# A helical minibinder on the strands of an Anisakis transthyretin-like protein

The starting design is a 63-residue minibinder that lays helices 2 and 3 against the strands of a transthyretin-like family protein from *Anisakis simplex*.

Target sequence: MYTGDMALQFVGLIIALTMIDGTFGEVQSIRVFGRLYCGRKPKPWPNMTITLWDRDYFSPHDLLDTTTSGKDGFFMVYGEEDEFLAIEPFIEITHNCDLGYPNNTHPRCWHTDHYDIPPEYVDGALDIKSVHLHMEGIPRKTKCN

Starting binder sequence: MEKKYTPEEALKLYKELAKDEPKLKGISDDEVKKYLKTFAKMEGSGYTESLVREFIEFLLKAF

Computed backbone of the complex, before any changes:
């Protein structure tokens, strides 16, 4: 009788502690894939760099993954982060579309395009499908040698 | 439970299982290994026959 009451008190405490622990430090993930194209008669754009980041406003962004596009323009990146707050993922695509260099050979200039990932795709996947690198209106930085 | 393959063994299994898929013919061995590595991380598994079969289905939808 008396021991049973103490066991119920300990069980209540254990449940409360596990509920507190279960609300912090969970792994969050994101997968992004699609195909890169260049030109108005679009062609697959191979060997461009895609980098997946987690945004941080008070320190350098966390690099989660990096890859290159394949012959068909296909890419896939995947990242995981164990963070208290929701991750804020984005990708950067570094490419030479419309910079006057044929077939991705030895370009002197590169665009880096920024794509925010909508937060509803966290713990899921975003299929961008087609990325048309010649399009304007995307946040873009250009660096040349 | 399932046999775990090395990356090279998983590539050989992929090529056997995908040999009759014309949509996948253009993907090089290096590209397959790269994509499969990322796919395995996402699924949280090692290189098993089940993983390779799921990966082929994913590629057929993506390509």
């Amino acid at each position: 009788m008396y021991t049973g009451d103490m066991a119920l008190q300990f069980v209540g405490l254990i449940i409360a502690l596990t509920m507190i622990d279960g609300t912090f430090g969970e792994v969050q993930s994101i997968r992004v894939f699609g195909r890169l194209y260049c030109g108005r008669k679009p062609k697959p754009w191979p060997n461009m760099t895609i980098t997946l980041w987690d945004r941080d406003y008070f320190s350098p962004h966390d690099l989660l993954d990096t890859t290159t596009s394949g012959k068909d323009g296909f890419f896939m990146v995947y990242g995981e982060e164990d963070e208290f707050l929701a991750i804020e993922p984005f990708i950067e695509i570094t490419h030479n579309c419309d910079l006057g260099y044929p077939n991705n050979t030895h370009p002197r200039c590169w665009h880096t395009d920024h794509y925010d990932i909508p937060p509803e795709y966290v713990d899921g996947a975003l299929d961008i499908k087609s990325v048309h690198l010649h399009m304007e209106g995307i946040p873009r930085k250009t660096k040349c040698n | 439970m399932e046999k775990k393959y090395t990356p090279e063994e998983a590539l050989k299994l992929y090529k056997e299982l995908a040999k009759d898929e014309p949509k996948l013919k253009g993907i090089s061995d290096d590209e397959v290994k790269k994509y499969l590595k990322t796919f395995a991380k996402m699924e949280g598994s090692g290189y098993t026959e089940s993983l390779v079969r799921e990966f082929i289905e994913f590629l057929l939808k993506a390509f």

Helix 2 runs from the target's Gly70 and Lys71, across Phe74 and Met76, to Tyr78. Helix 3 and the binder's terminal Phe63 cover target Phe33, Arg35 and Phe74. All structures and binding effects described here are computational predictions, not measurements. Each variant is built on and compared with the reference, the best design so far.

## Helix 2 and the tip of helix 3

The mutation E31R replaces a binder glutamate that rests on target Gly70 and hydrogen-bonds to the Lys71 backbone. Predicted binding is far weaker, and no reliable binding mode emerges. A long, positive side chain probably suits the surroundings of Lys71 poorly.

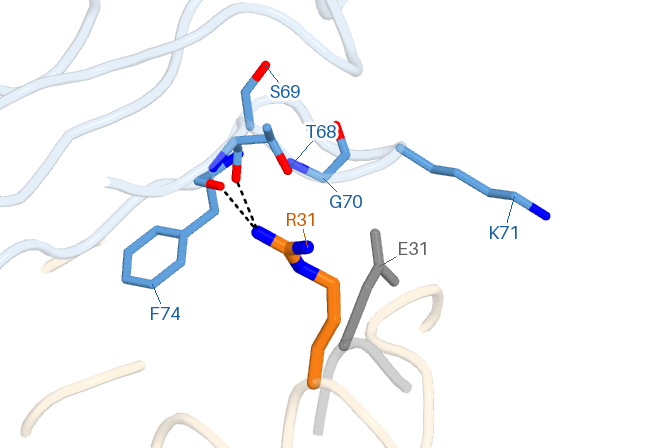
E31R near target Gly70 and Lys71, with the old side chain in gray, the new one in orange and target residues in blue. Only one of the repeated predictions is pictured each time, with dashes for its possible hydrogen bonds; the text counts only contacts that most of the models share.

K41F changes a lysine lying against target Tyr78. This variant also underperforms badly in silico. The binder cannot be placed with confidence, so the cause is uncertain, though a rigid ring may not fit where a flexible, charged chain does.

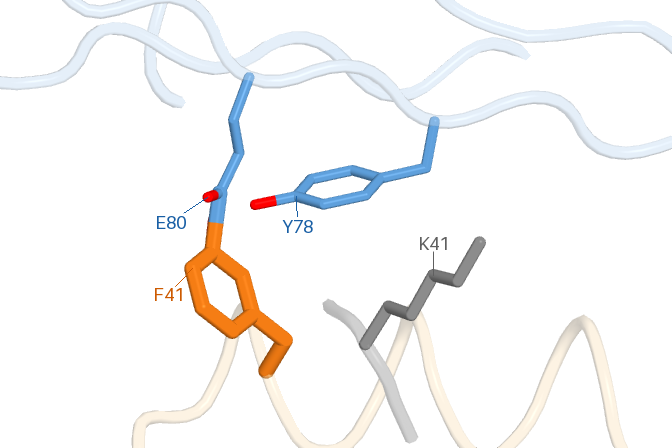
K41F beside target Tyr78 and Glu80.

K34F and A62I together alter a lysine that hydrogen-bonds to target Thr68 and an alanine touching Phe74. The pair is predicted to weaken binding greatly. Binder Phe34 makes no lasting contact, while Ile62 reaches target Phe33 and Phe74. Neither mutation can be singled out as the cause.

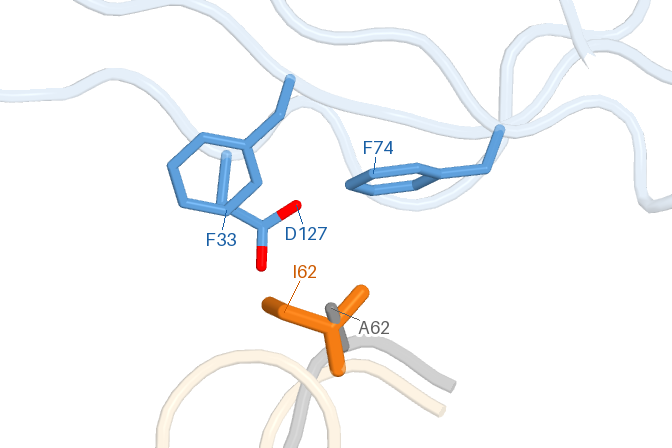
A62I among target Phe33, Phe74 and Asp127.

Y35R is combined with T38V. Binder Tyr35 covers target Phe74 and Met76 and bonds to the Phe74 backbone, while Thr38 sits on Met76 and Val77. The result is a much poorer predicted binder, with no dependable placement. Either the charge brought to a nonpolar patch or the loss of threonine's hydroxyl could contribute.

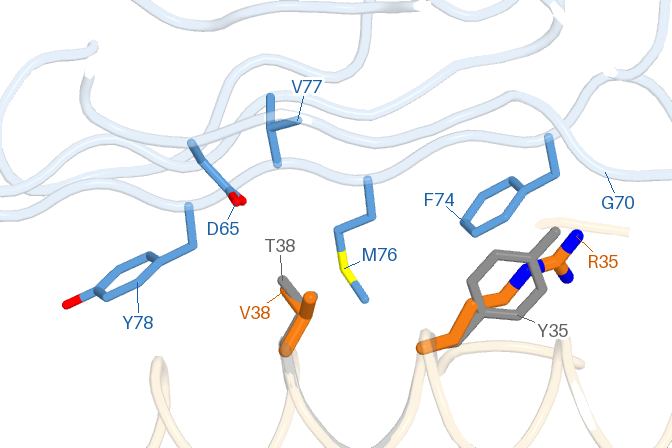
Y35R and T38V, laid onto the earlier design's pose, near target Phe74, Met76 and Val77.

E31D and K34Q revisit the binder residues facing target Gly70, Lys71 and Thr68. The variant outperforms the starting design in silico and becomes the reference. Asp31 and Gln34 keep their predecessors' contacts, while binder Gly26 loses its hydrogen bond to Lys71 and Lys41 leaves Tyr78. The contacts do not explain the gain, which belongs to the pair.

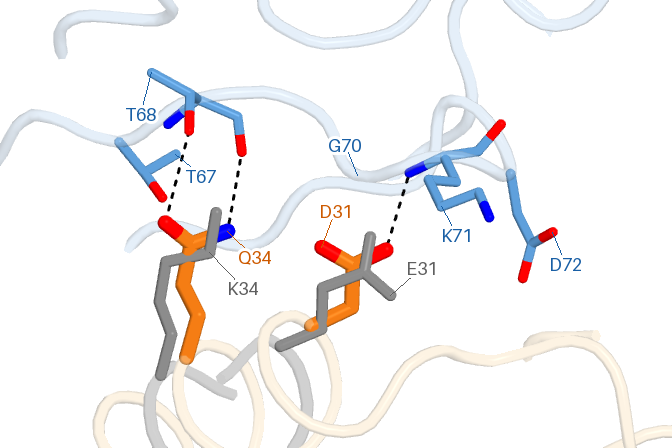
E31D and K34Q alongside target Thr68, Gly70 and Lys71.

## The aromatic patch at target Phe33 and Phe74

A62F enlarges an alanine that, in this reference, touches both target Phe33 and Phe74. Predicted binding is stronger, and the mutation is carried forward. Phe62 lies against both rings, and its backbone hydrogen-bonds to target Arg35. Elsewhere, binder Gln34 gains Thr67, Met42 shifts from Met76 to Phe33, and Phe58 leaves Phe74. A phenyl ring probably covers this aromatic surface more fully than a methyl group.

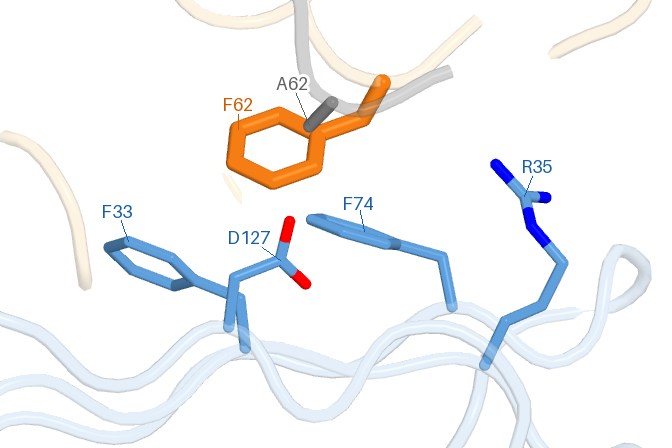
A62F with target Phe33, Arg35 and Phe74.

F58I replaces the binder ring that rests on target Phe33 and Met76. It is predicted to weaken binding. Ile58 keeps only Phe33, and although other binder residues move onto Met76 and Phe74, Gln34 loses Thr68 and Thr38 loses Val77. The smaller side chain seems unable to span the patch.

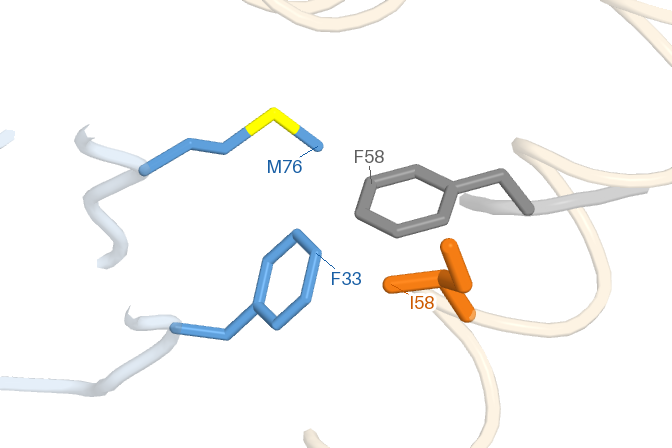
F58I facing target Phe33 and Met76.

Y35W changes the tyrosine over target Phe74 and Met76, which now hydrogen-bonds to Asp72 as well as the Phe74 backbone. Predicted binding is essentially unchanged, so the reference stays. Trp35 keeps the nonpolar contacts and adds Gly70, but lacks the hydrogen bonds. Among other shifts, binder Lys41 loses the salt bridge to target Asp65 that it has in the reference. Broader packing may offset the polar losses.

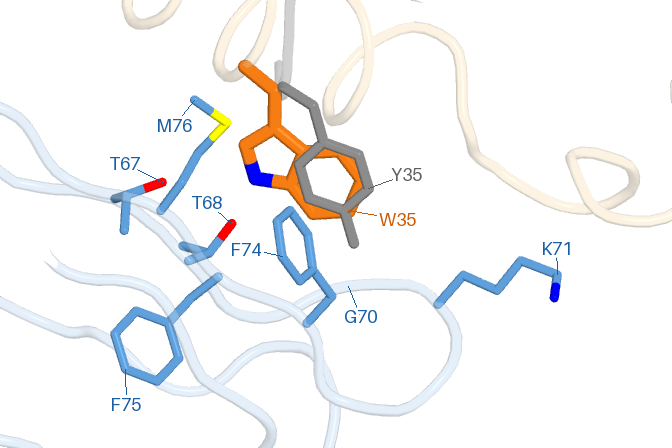
Y35W over target Gly70, Phe74 and Met76.

## The middle of helix 2 and the C-terminus

Q34T and T38I alter the glutamine bonded to target Thr67 and Thr68 and the threonine on Met76 and Val77. Predicted binding is much weaker, and the binder's position becomes uncertain. Isoleucine may crowd the target strand, or threonine at 34 may disturb the helix, but the effects cannot be separated.

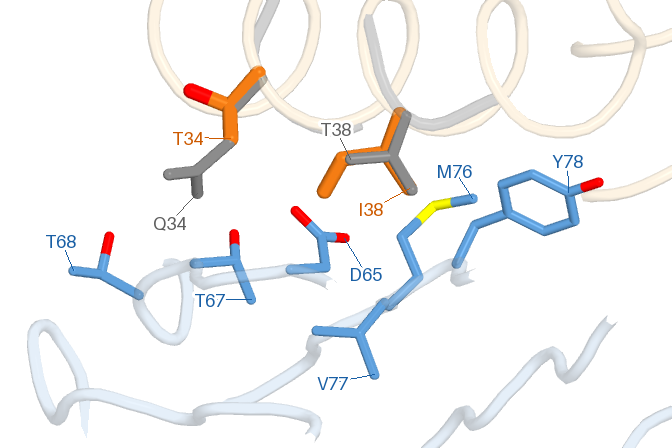
Q34T and T38I, laid onto the earlier design's pose, near target Thr67, Thr68, Met76 and Val77.

Y35W returns, paired with F63E, which replaces the terminal ring lying on target Arg35, Asp72 and Phe74. This variant underperforms severely in silico and yields no trustworthy complex. Because Y35W alone is neutral, F63E is the likely cause: it removes aromatic packing and could bring a negative charge close to Asp72.

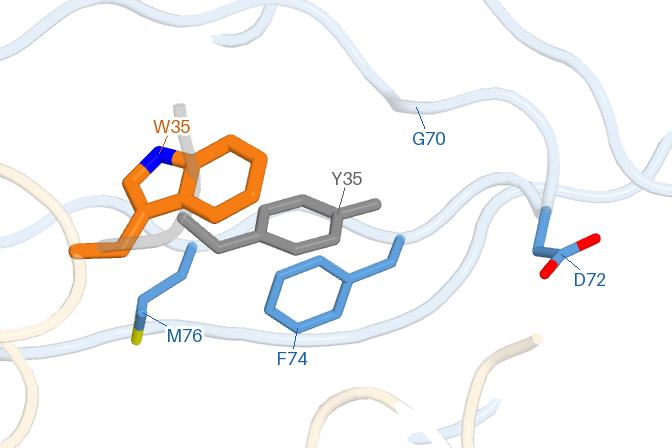
Y35W with target Gly70, Asp72, Phe74 and Met76.

Q34N shortens the binder amide that hydrogen-bonds to target Thr67 and Thr68. It performs about as well as the reference in silico and is not adopted. Asn34 holds only Thr67, suggesting that the bonds to Thr68 are dispensable.

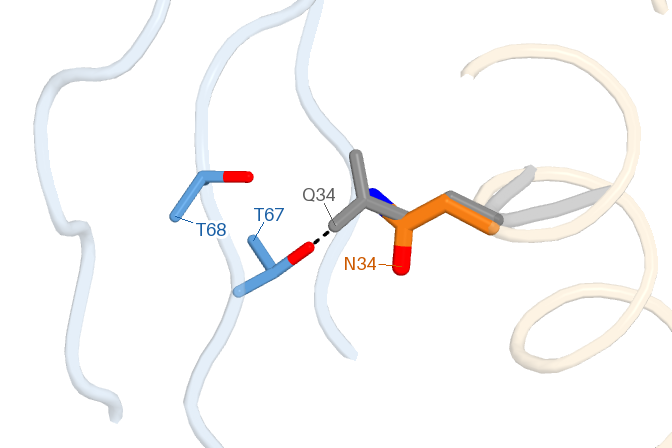
Q34N next to target Thr67 and Thr68.

Q34L puts a nonpolar side chain in place of the same hydrogen-bonding glutamine. Predicted binding again holds level, and Gln34 stays. Leu34 only grazes the target threonines, so hydrogen bonding here appears to add little, perhaps because water can serve equally well.

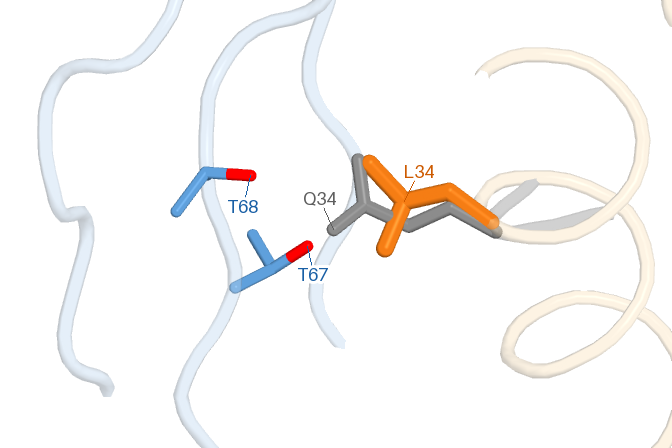
Q34L next to target Thr67 and Thr68.

Y35R and F63V replace two binder rings that both contact target Asp72 and Phe74. The variant is a poorer predicted binder. Binder Arg35 forms a salt bridge with Asp72 and still lies on Phe74 and Met76, whereas Val63 keeps no stable contact. Lost terminal packing would be consistent with the F63E result, although the arginine may share the cost.

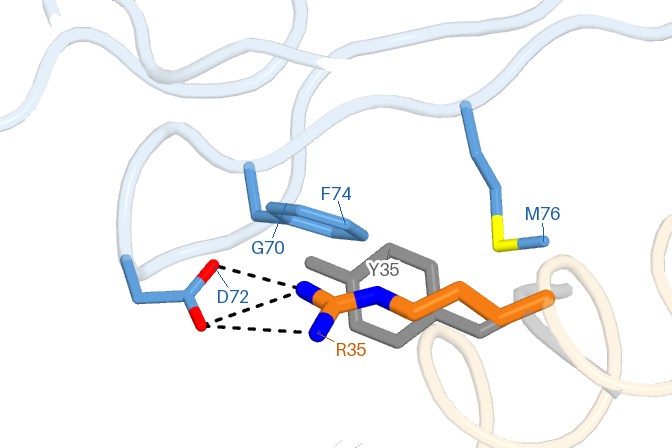
Y35R near target Asp72, Phe74 and Met76.

## Around target Arg31 and Met76, and the loop after helix 2

M42L changes a methionine nestled against target Arg31, Phe33 and Tyr78. It is predicted to weaken binding sharply. Leu42 touches the same residues, so the contacts alone offer no explanation. Methionine's flexible, unbranched chain may fit this site more closely.

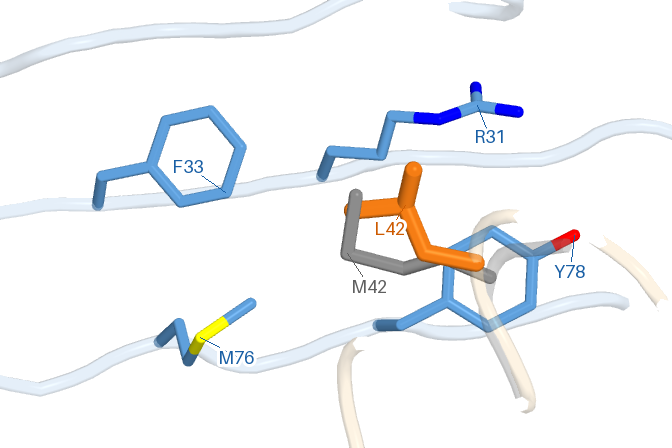
M42L among target Arg31, Phe33 and Tyr78.

Y35L and F58D remove the tyrosine on target Asp72, Phe74 and Met76 and the phenylalanine on Phe33 and Met76. Predicted binding is far weaker. Leu35 makes nonpolar contacts but no hydrogen bonds, while Asp58 forms a salt bridge with target Arg31 and sits near the like-charged Asp127. Replacing a packed ring with a charge is plausibly costly, though neither mutation is tested alone.

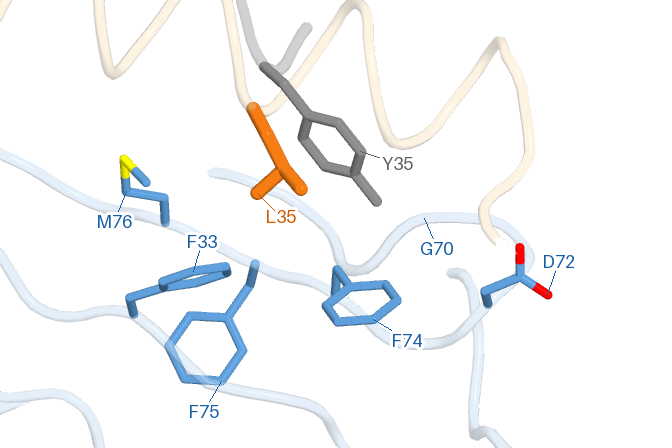
Y35L over target Phe33, Phe74, Phe75 and Met76.

S45G alters a binder loop serine with no persistent target contact. Predicted binding is about the same, and the reference is kept. Gly45 is likewise out of contact, which probably explains the tolerance, although binder Phe39 slips off target Met76.

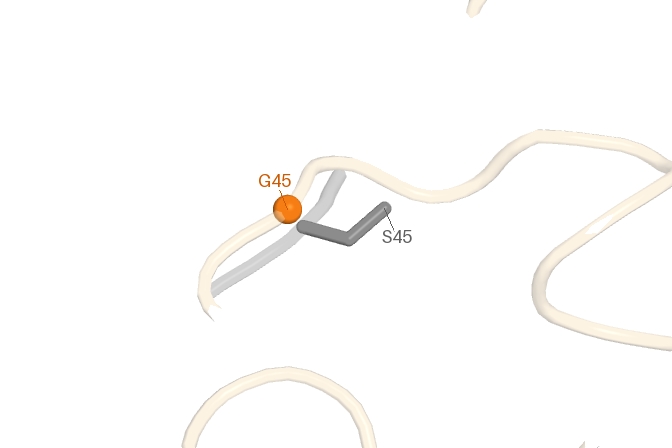
S45G, with no target residue close enough to be drawn.

## The interface as a whole

The best design carries E31D, K34Q and A62F. Its predicted binding is far stronger than that of the starting design, and its interface is modelled with confidence.

Final binder sequence: MEKKYTPEEALKLYKELAKDEPKLKGISDDDVKQYLKTFAKMEGSGYTESLVREFIEFLLKFF

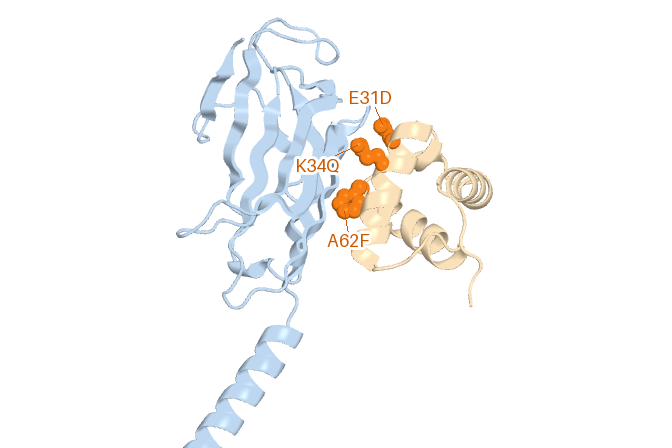
The whole final complex, with the target in pale blue, the binder in pale orange and the side chains that differ from the start as orange spheres.

The predictions favor aromatic coverage of target Phe33, Phe74 and Met76. On the binder, this means phenylalanine at 58, 62 and probably 63, tyrosine or tryptophan at 35, and methionine rather than leucine at 42. Around that core, they favor an acidic residue at 31 near target Lys71 and lysine at 41, within reach of Asp65. Thr38 is worth keeping, although its replacements are tested only in pairs. Position 34 accepts glutamine, asparagine or leucine, and loop position 45 accepts glycine.

The predictions argue against arginine at binder position 31, phenylalanine at 41, and smaller or charged substitutes for the core rings, even when these form a new salt bridge.